# Editing an antibody Fv against a metal ABC transporter ATPase

The target was the metal ABC transporter ATPase of *Paraburkholderia phenazinium*.

Target sequence: MGIHMQITYVGFAGSAQIESAAAVQFVRLERFGHAIAGCHLAIEALRERPALLARVSAASADAIGGMFGPRLLFDARLDLIARDGDLVPVEHCMHADPNVAVRTAFDKAERQLECGAVGARH

Starting Fv, numbered sequentially along each chain: VH: QVQLQESGPGLVKPSETLSLTCAVSGYSISNMLNWGWIRQPPGKGLEWIGSINRNGRPNYNPSLKSRVTISVDTSKNQFSLKLSSVTAADTAVYYCAGQYDDDDFTLNWGQGTLVTVSS VL: QSVLTQPPSVSAAPGQKVTISCSGSSSNIELQFVSWYQQLPGTAPKLLIYDNSKRPSGIPDRFSGSKSGTSATLGITGLQTGDEADYYCGTVDSSGHDVFGGGTKLEIK

Modelled complex:
């Protein structure tokens, strides 16, 4: 990729599948290279707890509620790096499928960039 | 001591609705994380039917989803299963199970009840 | 076909050890916790192992669990005739669906 993305894993070792999914999603941001220089994606594994369940978005609900023990949830946090050097956080997403968490974080980033929330001067 | 006990008709006619209740004693079900049902056809393995979590969000086995409803009644300390439009293939031992909100997230099973679907 | 694959049966003599495998995928075993259940003849399943390797109170340490990649393993040492049962692995997949293995019959000769 001719795009600057850094991925950090917290609480687990990551996987080649997650790396590939993130790389695919990052391609969506290339058209915004006038506004951003890159991004930092942090993916954190969290043990499912009742308090955490109360904070899970409706989009994540299908992945929560197994009976065979506590599950890991994956929190995908994305910071956009603006051309002026500012870090611009994107609303993060938790999901039991880290590929869904990653895709949803990039969905939000793309919407935020389309609305001009990460500004570069024309 | 905590016990889960299934109750309901042991015989259900084809095309009718199978209805079971799981009564919990010795523990408030409002302190559980998940309430669920598993079945085992005679001589076969375990099959997850579905569950509902503390947030009221159900999750059902896709092969049964159109026919399954799980509900919770905290005022009666009970939860239930309804399986509609049954056939002979639904003959099984039905287990209820509850996942505790404890450090081990313990899953406690009922003793099971045989439901036979027959004309 | 079960989502999780277990051998149909294993056998060993009293006092010996045995392992029971459970094969899954990256959407279940690799990224989620695995549990193991013992079902003695004519009884409900009983939790043996949760969180891949932890034992509930009252389960002796001759029962052990481990996980590597997309596979999980139940180990039983010091086999006793009372260990003759069906053993099931279980987990949750990334869609929130609970899944079981097909079960393994342990025969003590």
């Amino acid at each position: 990729m001719g795009i600057h993305m850094q991925i950090t894993y917290v609480g687990f070792a990551g996987s080649a599948q997650i790396e590939s999914a993130a790389a695919v999603q990052f391609v969506r941001l290339e058209r915004f290279g006038h506004a951003i220089a890159g991004c930092h994606l942090a993916i954190e594994a969290l043990r499912e707890r009742p308090a955490l369940l109360a904070r899970v978005s409706a989009a994540s609900a299908d992945a929560i509620g197994g009976m065979f023990g506590p599950r890991l949830l994956f929190d995908a946090r994305l910071d956009l790096i603006a051309r002026d050097g500012d870090l611009v956080p994107v609303e993060h997403c938790m999901h039991a499928d880290p590929n869904v968490a990653v895709r949803t974080a990039f969905d939000k980033a793309e919407r935020q960039l389309e609305c001009g929330a990460v500004g570069a001067r024309h | 001591q905590v016990q889960l006990q299934e109750s309901g008709p042991g015989l259900v006619k084809p095309s009718e609705t199978l209805s079971l209740t799981c009564a919990v004693s010795g523990y408030s079900i409002s302190n559980m994380l998940n309430w669920g049902w598993i079945r085992q056809p005679p001589g076969k393995g375990l099959e997850w039917i579905g569950s509902i979590n503390r947030n009221g969000r159900p999750n059902y086995n896709p092969s049964l989803k159109s026919r399954v409803t799980i509900s919770v009644d905290t005022s009666k300390n009970q939860f239930s299963l309804k399986l509609s439009s049954v056939t002979a293939a639904d003959t099984a031992v039905y287990y209820c199970a509850g996942q505790y909100d404890d450090d081990d997230f313990t899953l406690n099973w009922g003793q099971g009840t045989l439901v036979t679907v027959s004309s | 076909q079960s989502v999780l694959t277990q051998p149909p049966s294993v056998s060993a003599a009293p006092g010996q050890k045995v392992t029971i495998s459970c094969s899954g995928s990256s959407s279940n075993i690799e990224l989620q916790f695995v549990s193991w259940y013992q079902q003695l003849p004519g009884t409900a399943p009983k939790l043996l192992i949760y969180d891949n390797s932890k034992r509930p109170s009252g389960i002796p340490d001759r029962f052990s669990g481990s996980k590597s990649g997309t596979s999980a393993t139940l180990g039983i040492t010091g086999l006793q005739t009372g260990d003759e049962a069906d053993y099931y692995c279980g987990t949750v997949d990334s869609s929130g669906h609970d899944v079981f293995g097909g079960g393994t019959k342990l025969e003590i000769k």

All structures and binding effects described here came from computation, not measurement.

## Heavy D101N and light G96D

With heavy D101N and light G96D, the modelled complex seemed more loosely bound. Heavy D101 had grazed target P50, while light G96 lay near target D62, A63 and R71. The mutant could not be placed reliably. A new carboxylate near D62 may have been repelled, but neither edit was tested alone.

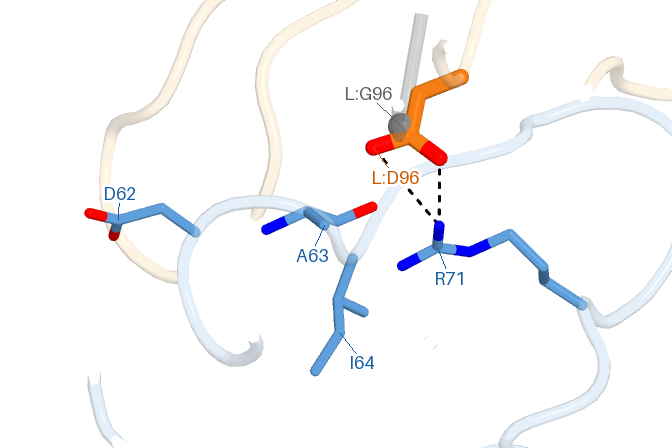
Light G96D near target D62, A63, I64 and R71, with the old side chain gray, the new one orange and target residues blue. Throughout, dashed lines are the polar contacts of just the one model drawn; the discussion ignores those that don't recur across predictions.

## Heavy F105W

The predicted interface of heavy F105W was about as good as the parent's. In CDR-H3, the phenylalanine had rested on target R49 and P70. The larger indole kept P70 and met E48, G65 and G69 in place of R49, apparently trading one surface for another. The edit was not kept.

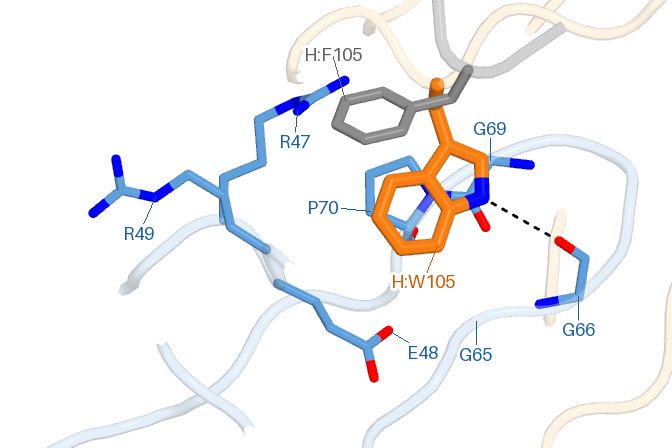
Heavy F105W among target R47, E48, R49, G65, G66, G69 and P70.

## Heavy N55T and F105G, light D51L and G96E

Heavy N55T and F105G with light D51L and G96E were predicted to be strongly unfavorable for binding. No dependable pose emerged. The edits removed light D51's salt bridge to target R47 and the heavy F105 ring, put an acid near target D62, and altered heavy N55 beside target L53. Their separate costs were unresolved.

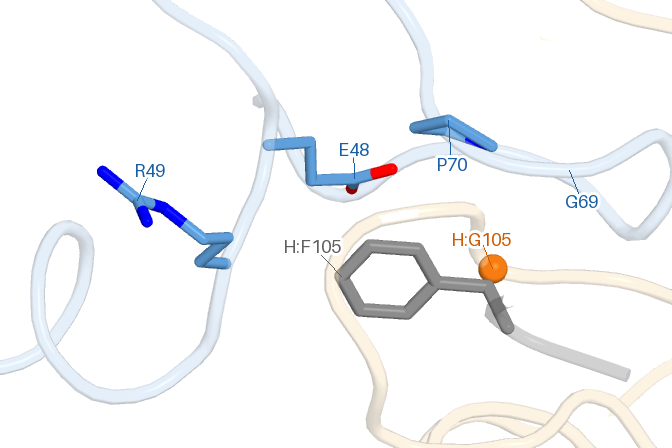
Heavy F105G beside target E48, R49, G69 and P70.

## Heavy F105Y and light S94H

Carrying heavy F105Y and light S94H, the Fv was expected to bind much as before. The tyrosine kept target P70, exchanged R49 for R47 and hydrogen-bonded to the E48 backbone. Light S94 had leaned on target D97, whereas histidine found no lasting partner. Gain and loss may have cancelled, and the parent stayed.

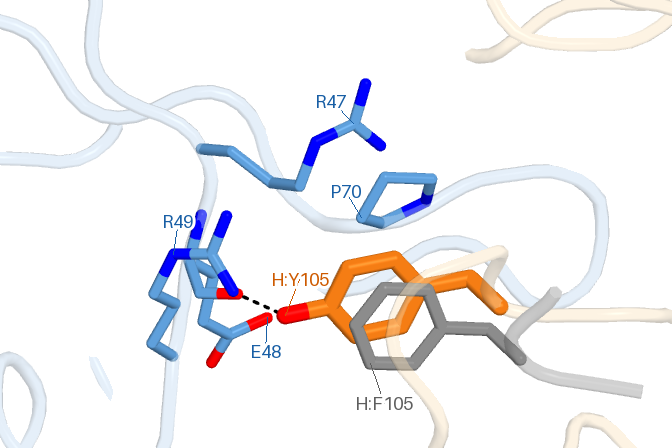
Heavy F105Y beside target R47, E48, R49 and P70.

## Light S26Q and D51W

With light S26Q and D51W, the predicted complex seemed less tightly held. Light S26 had hydrogen-bonded to target Q17, and light D51 had paired with target R47. The mutant's pose was uncertain. Tryptophan cannot balance an arginine's charge, a plausible cost, though the glutamine may also have contributed.

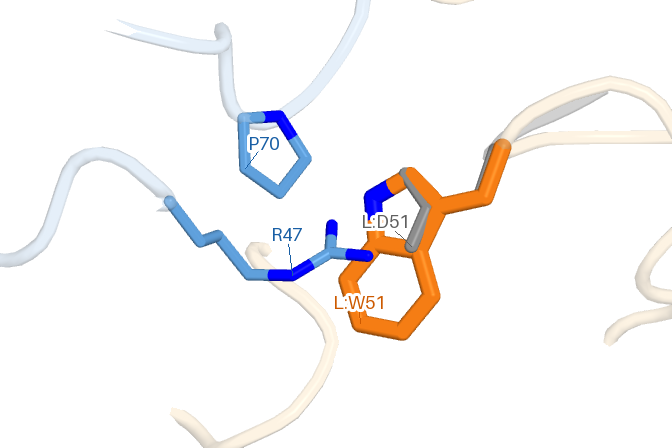
Light D51W, laid onto the parent's pose, near target R47 and P70.

## Light V92Y

The modelled interface of light V92Y was worse than the parent's. This CDR-L3 valine had fitted against target G66 and R71, and the tyrosine mutant had no convincing pose. Glycine lets a partner approach the backbone closely, so there was probably too little room for a ring.

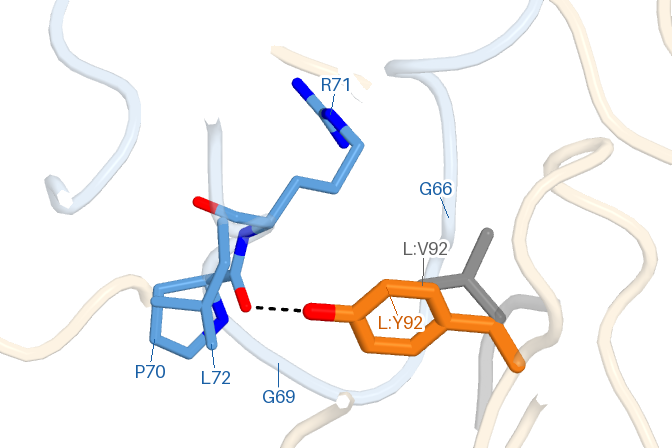
Light V92Y against target G66, G69, P70, R71 and L72.

## Light L31F

Light L31F was computed to be favorable for binding. The CDR-L1 leucine had contacted target F74 and P98. Phenylalanine retained both and also reached I18, suggesting that a broad ring covered this hydrophobic patch more fully. This mutant became the parent.

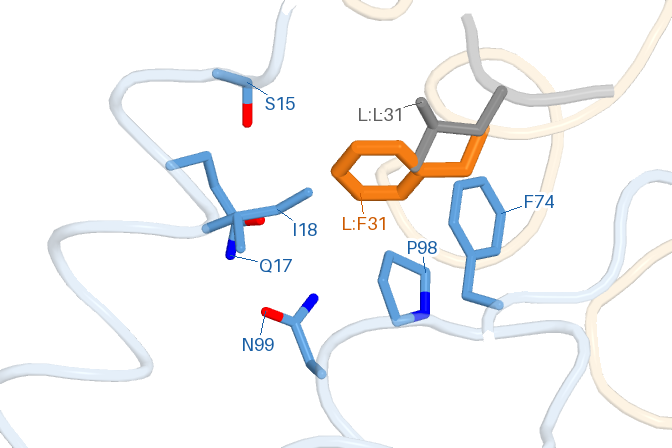
Light L31F among target S15, Q17, I18, F74, P98 and N99.

## Heavy R57I

Bearing heavy R57I, the Fv was predicted to bind about as readily as the parent. The CDR-H2 arginine had only brushed target A61, and isoleucine only brushed I64. Neither seemed to contribute much, and arginine stayed.

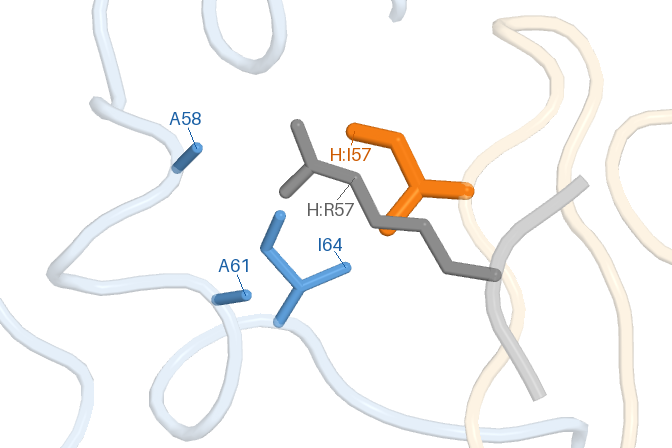
Heavy R57I near target A58, A61 and I64.

## Heavy F105G

With heavy F105G alone, the modelled complex seemed about as tightly bound. Packing on target R49 and P70 dwindled to glancing contact with G69 and P70, while heavy Q99 moved its hydrogen bond from the target M67 backbone to that of G69. The ring thus appeared dispensable in this parent, hinting that the earlier mutant containing F105G had suffered from its other edits. Phenylalanine was retained.

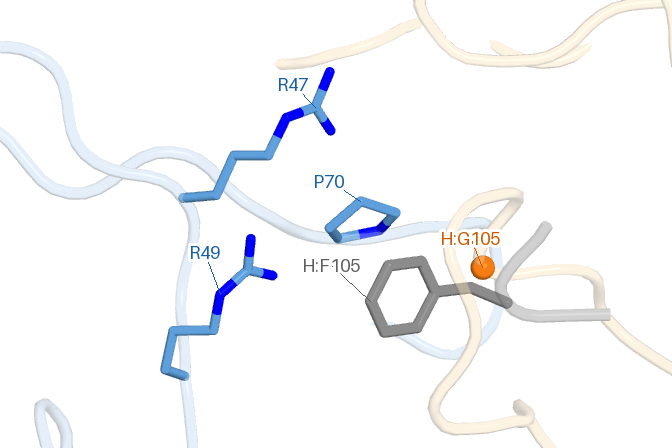
Heavy F105G beside target R47, R49 and P70.

## Heavy N34L and N55F, light D93L and S95R

The predicted interface with heavy N34L and N55F and light D93L and S95R fell short of the parent's. Heavy L34 pressed more closely on target G66 and M67, and heavy F55 met A61 and I64 where asparagine had skimmed L53. Both light positions stayed marginal to target R71. Polar contacts formed elsewhere, but light Q32 lost its hydrogen bond to the target A96 backbone. That loss, or a positive charge near R71, may have outweighed the gains; the contacts did not settle it.

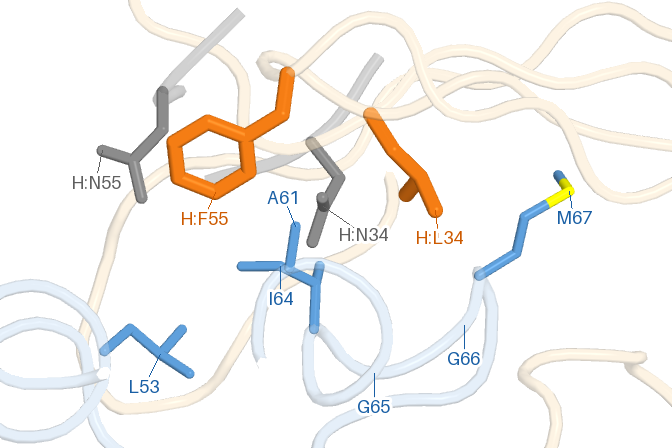
Heavy N34L and N55F near target L53, A61, I64, G65, G66 and M67.

## Light D93P

Light D93P was essentially neutral for predicted binding and was not kept. Aspartate and proline alike scarcely reached target R71. Light E30 gained a hydrogen bond to target S15, and light S94 one to the A96 backbone, while heavy L33 left target P50. These shifts may have offset each other.

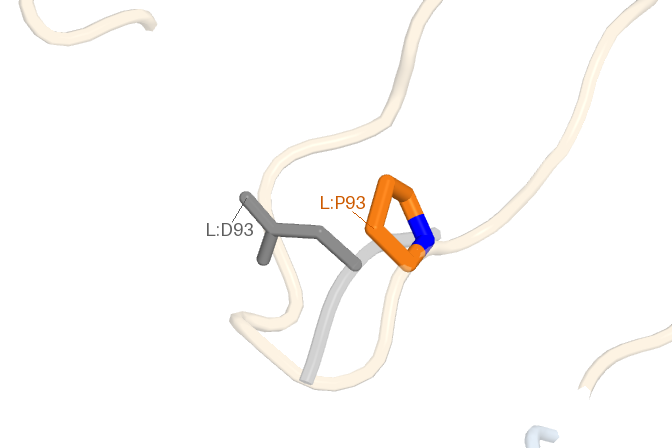
Light D93P, with no target residue close enough to draw.

## Light F33L and S94T

Carrying light F33L and S94T, the Fv was expected to bind more readily. At light 33, leucine kept target L72 and exchanged R47 for P70. Threonine met target A96 and D97, as serine had. Heavy D101 also settled on target P50, and heavy framework W109 on target F68, so the Fv may have seated better overall. Neither edit could be credited alone, and both passed into the new parent.

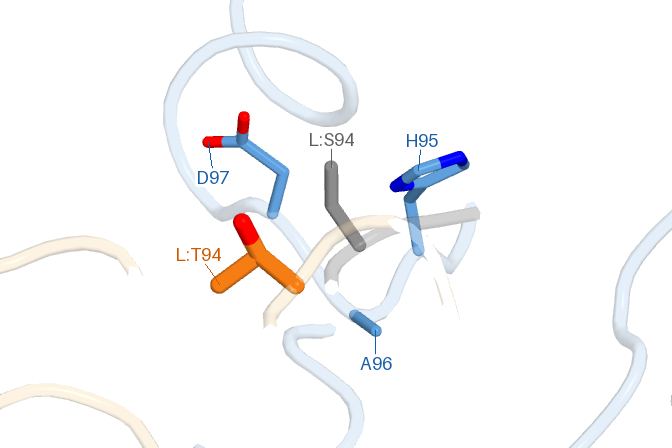
Light S94T beside target H95, A96 and D97.

## Heavy G36M and R57K, light Q32W and L33I

With heavy G36M and R57K and light Q32W and L33I, the predicted complex seemed far more loosely bound. No credible pose was found. In the parent, light Q32 had hydrogen-bonded to the backbones of target L72 and A96, light L33 had contacted P70 and L72, and heavy R57 now paired with D62. Tryptophan lacked glutamine's amide, and methionine added bulk where heavy G36 bordered target M67. Either could have disturbed the fit, as could the subtler edits.

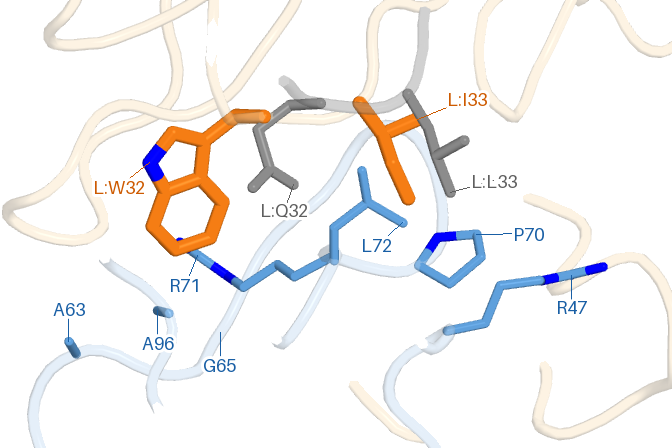
Light Q32W and L33I near target R47, A63, G65, P70, R71, L72 and A96.

## Heavy L33Y and R57Q, light Q32Y and D93I

The modelled interface with heavy L33Y and R57Q and light Q32Y and D93I was much worse than the parent's. Heavy Y33 reached target E48, P50 and L53, where leucine had made no lasting contact, but heavy Q57 gave up the D62 salt bridge. Light Y32 gained target F74 and kept the A96 hydrogen bond, yet lost R71 and the L72 hydrogen bond. Light I93 was out of contact, and light V92 and T94 slipped from target G66 and A96, respectively. The new aromatic contacts apparently could not repay these losses.

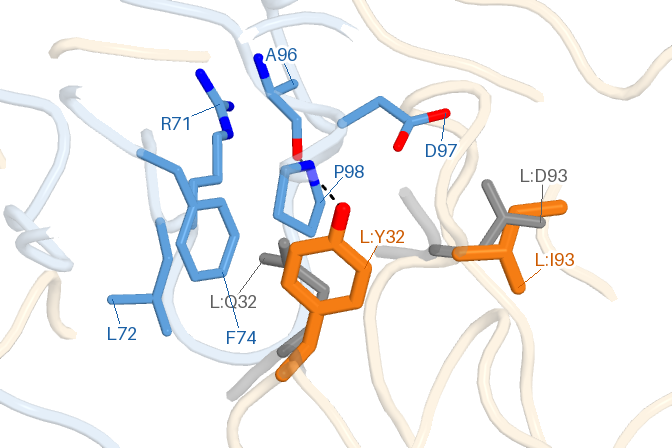
Light Q32Y and D93I near target R71, L72, F74, A96, D97 and P98.

## Heavy N53S, R54K and D101L, light S95Y

Heavy N53S, R54K and D101L with light S95Y were together predicted to favor binding. Heavy S53 sat closer to target I64 than asparagine had. Heavy L101 kept target P50, offering its nonpolar ring a hydrocarbon in place of a charge. Heavy 54 remained free of steady contact, light 95 lost its faint touch on target R71, and light D51 added packing on target R47. The leucine and serine were plausible contributors, though neither was isolated. All four edits were carried forward.

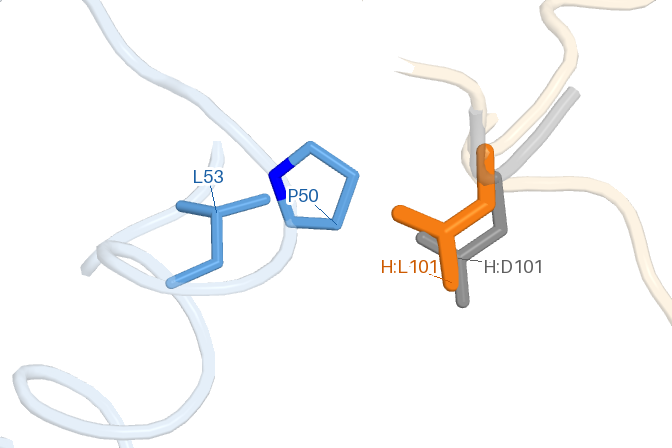
Heavy D101L beside target P50 and L53.

## Heavy R57I, Q99K and D104E, light P56A

Bearing heavy R57I, Q99K and D104E and light P56A, the Fv was predicted to bind much like the parent. Heavy K99 gained a salt bridge to target E48 and hydrogen-bonded to the G66 and G69 backbones instead of M67's. Heavy E104 replaced a salt bridge to target R47 with a hydrogen bond from its own backbone, heavy I57 left target D62, and light 56 stayed out of contact. The exchanges seemed to balance, and none was kept.

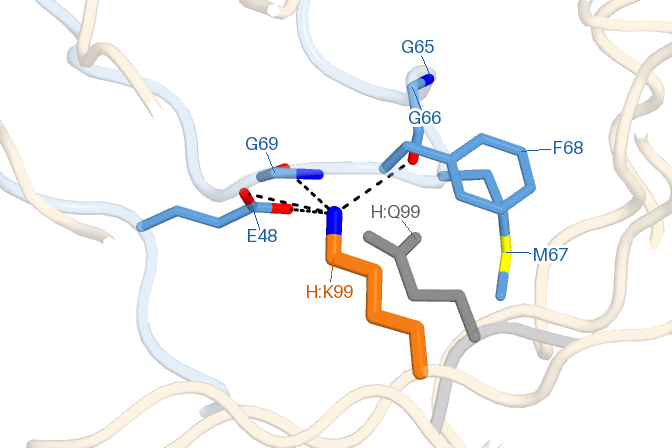
Heavy Q99K among target E48, G65, G66, M67, F68 and G69.

## What the predictions favored

The best design combined heavy N53S, R54K and D101L with light L31F, F33L, S94T and S95Y. Its interface was confidently modelled, and its predicted binding far surpassed that of the start.

Final Fv: VH: QVQLQESGPGLVKPSETLSLTCAVSGYSISNMLNWGWIRQPPGKGLEWIGSISKNGRPNYNPSLKSRVTISVDTSKNQFSLKLSSVTAADTAVYYCAGQYLDDDFTLNWGQGTLVTVSS VL: QSVLTQPPSVSAAPGQKVTISCSGSSSNIEFQLVSWYQQLPGTAPKLLIYDNSKRPSGIPDRFSGSKSGTSATLGITGLQTGDEADYYCGTVDTYGHDVFGGGTKLEIK

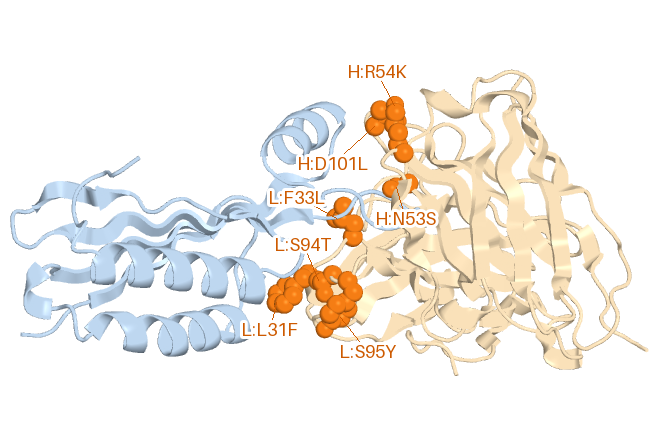
The final complex, with the target pale blue, the Fv pale orange and side chains that differ from the start as orange spheres.

The modelled interface centered on the target loop from G65 to R71. Hydrophobic heavy I38, L107 and W109 and light Y37, V92 and F100 surrounded target F68, while polar heavy N34 and Q99 and light D98 hydrogen-bonded to the loop's backbone. Acidic light D51 and heavy D104 paired with target R47, and heavy D103 with R49.

The clearest preference, shown by a single edit, was for phenylalanine at light 31, over target I18, F74 and P98. As groups, the predictions also favored leucine at light 33 with threonine at light 94, and the set that placed serine at heavy 53 and leucine at heavy 101. Heavy 57 and 105 and light 93 tolerated very different side chains.

The predictions favored keeping light 92 compact and avoiding tyrosine there. With less certainty, because other edits came along, they favored glutamine over aromatics at light 32, aspartate over hydrophobic residues at light 51, and glycine over acids at light 96.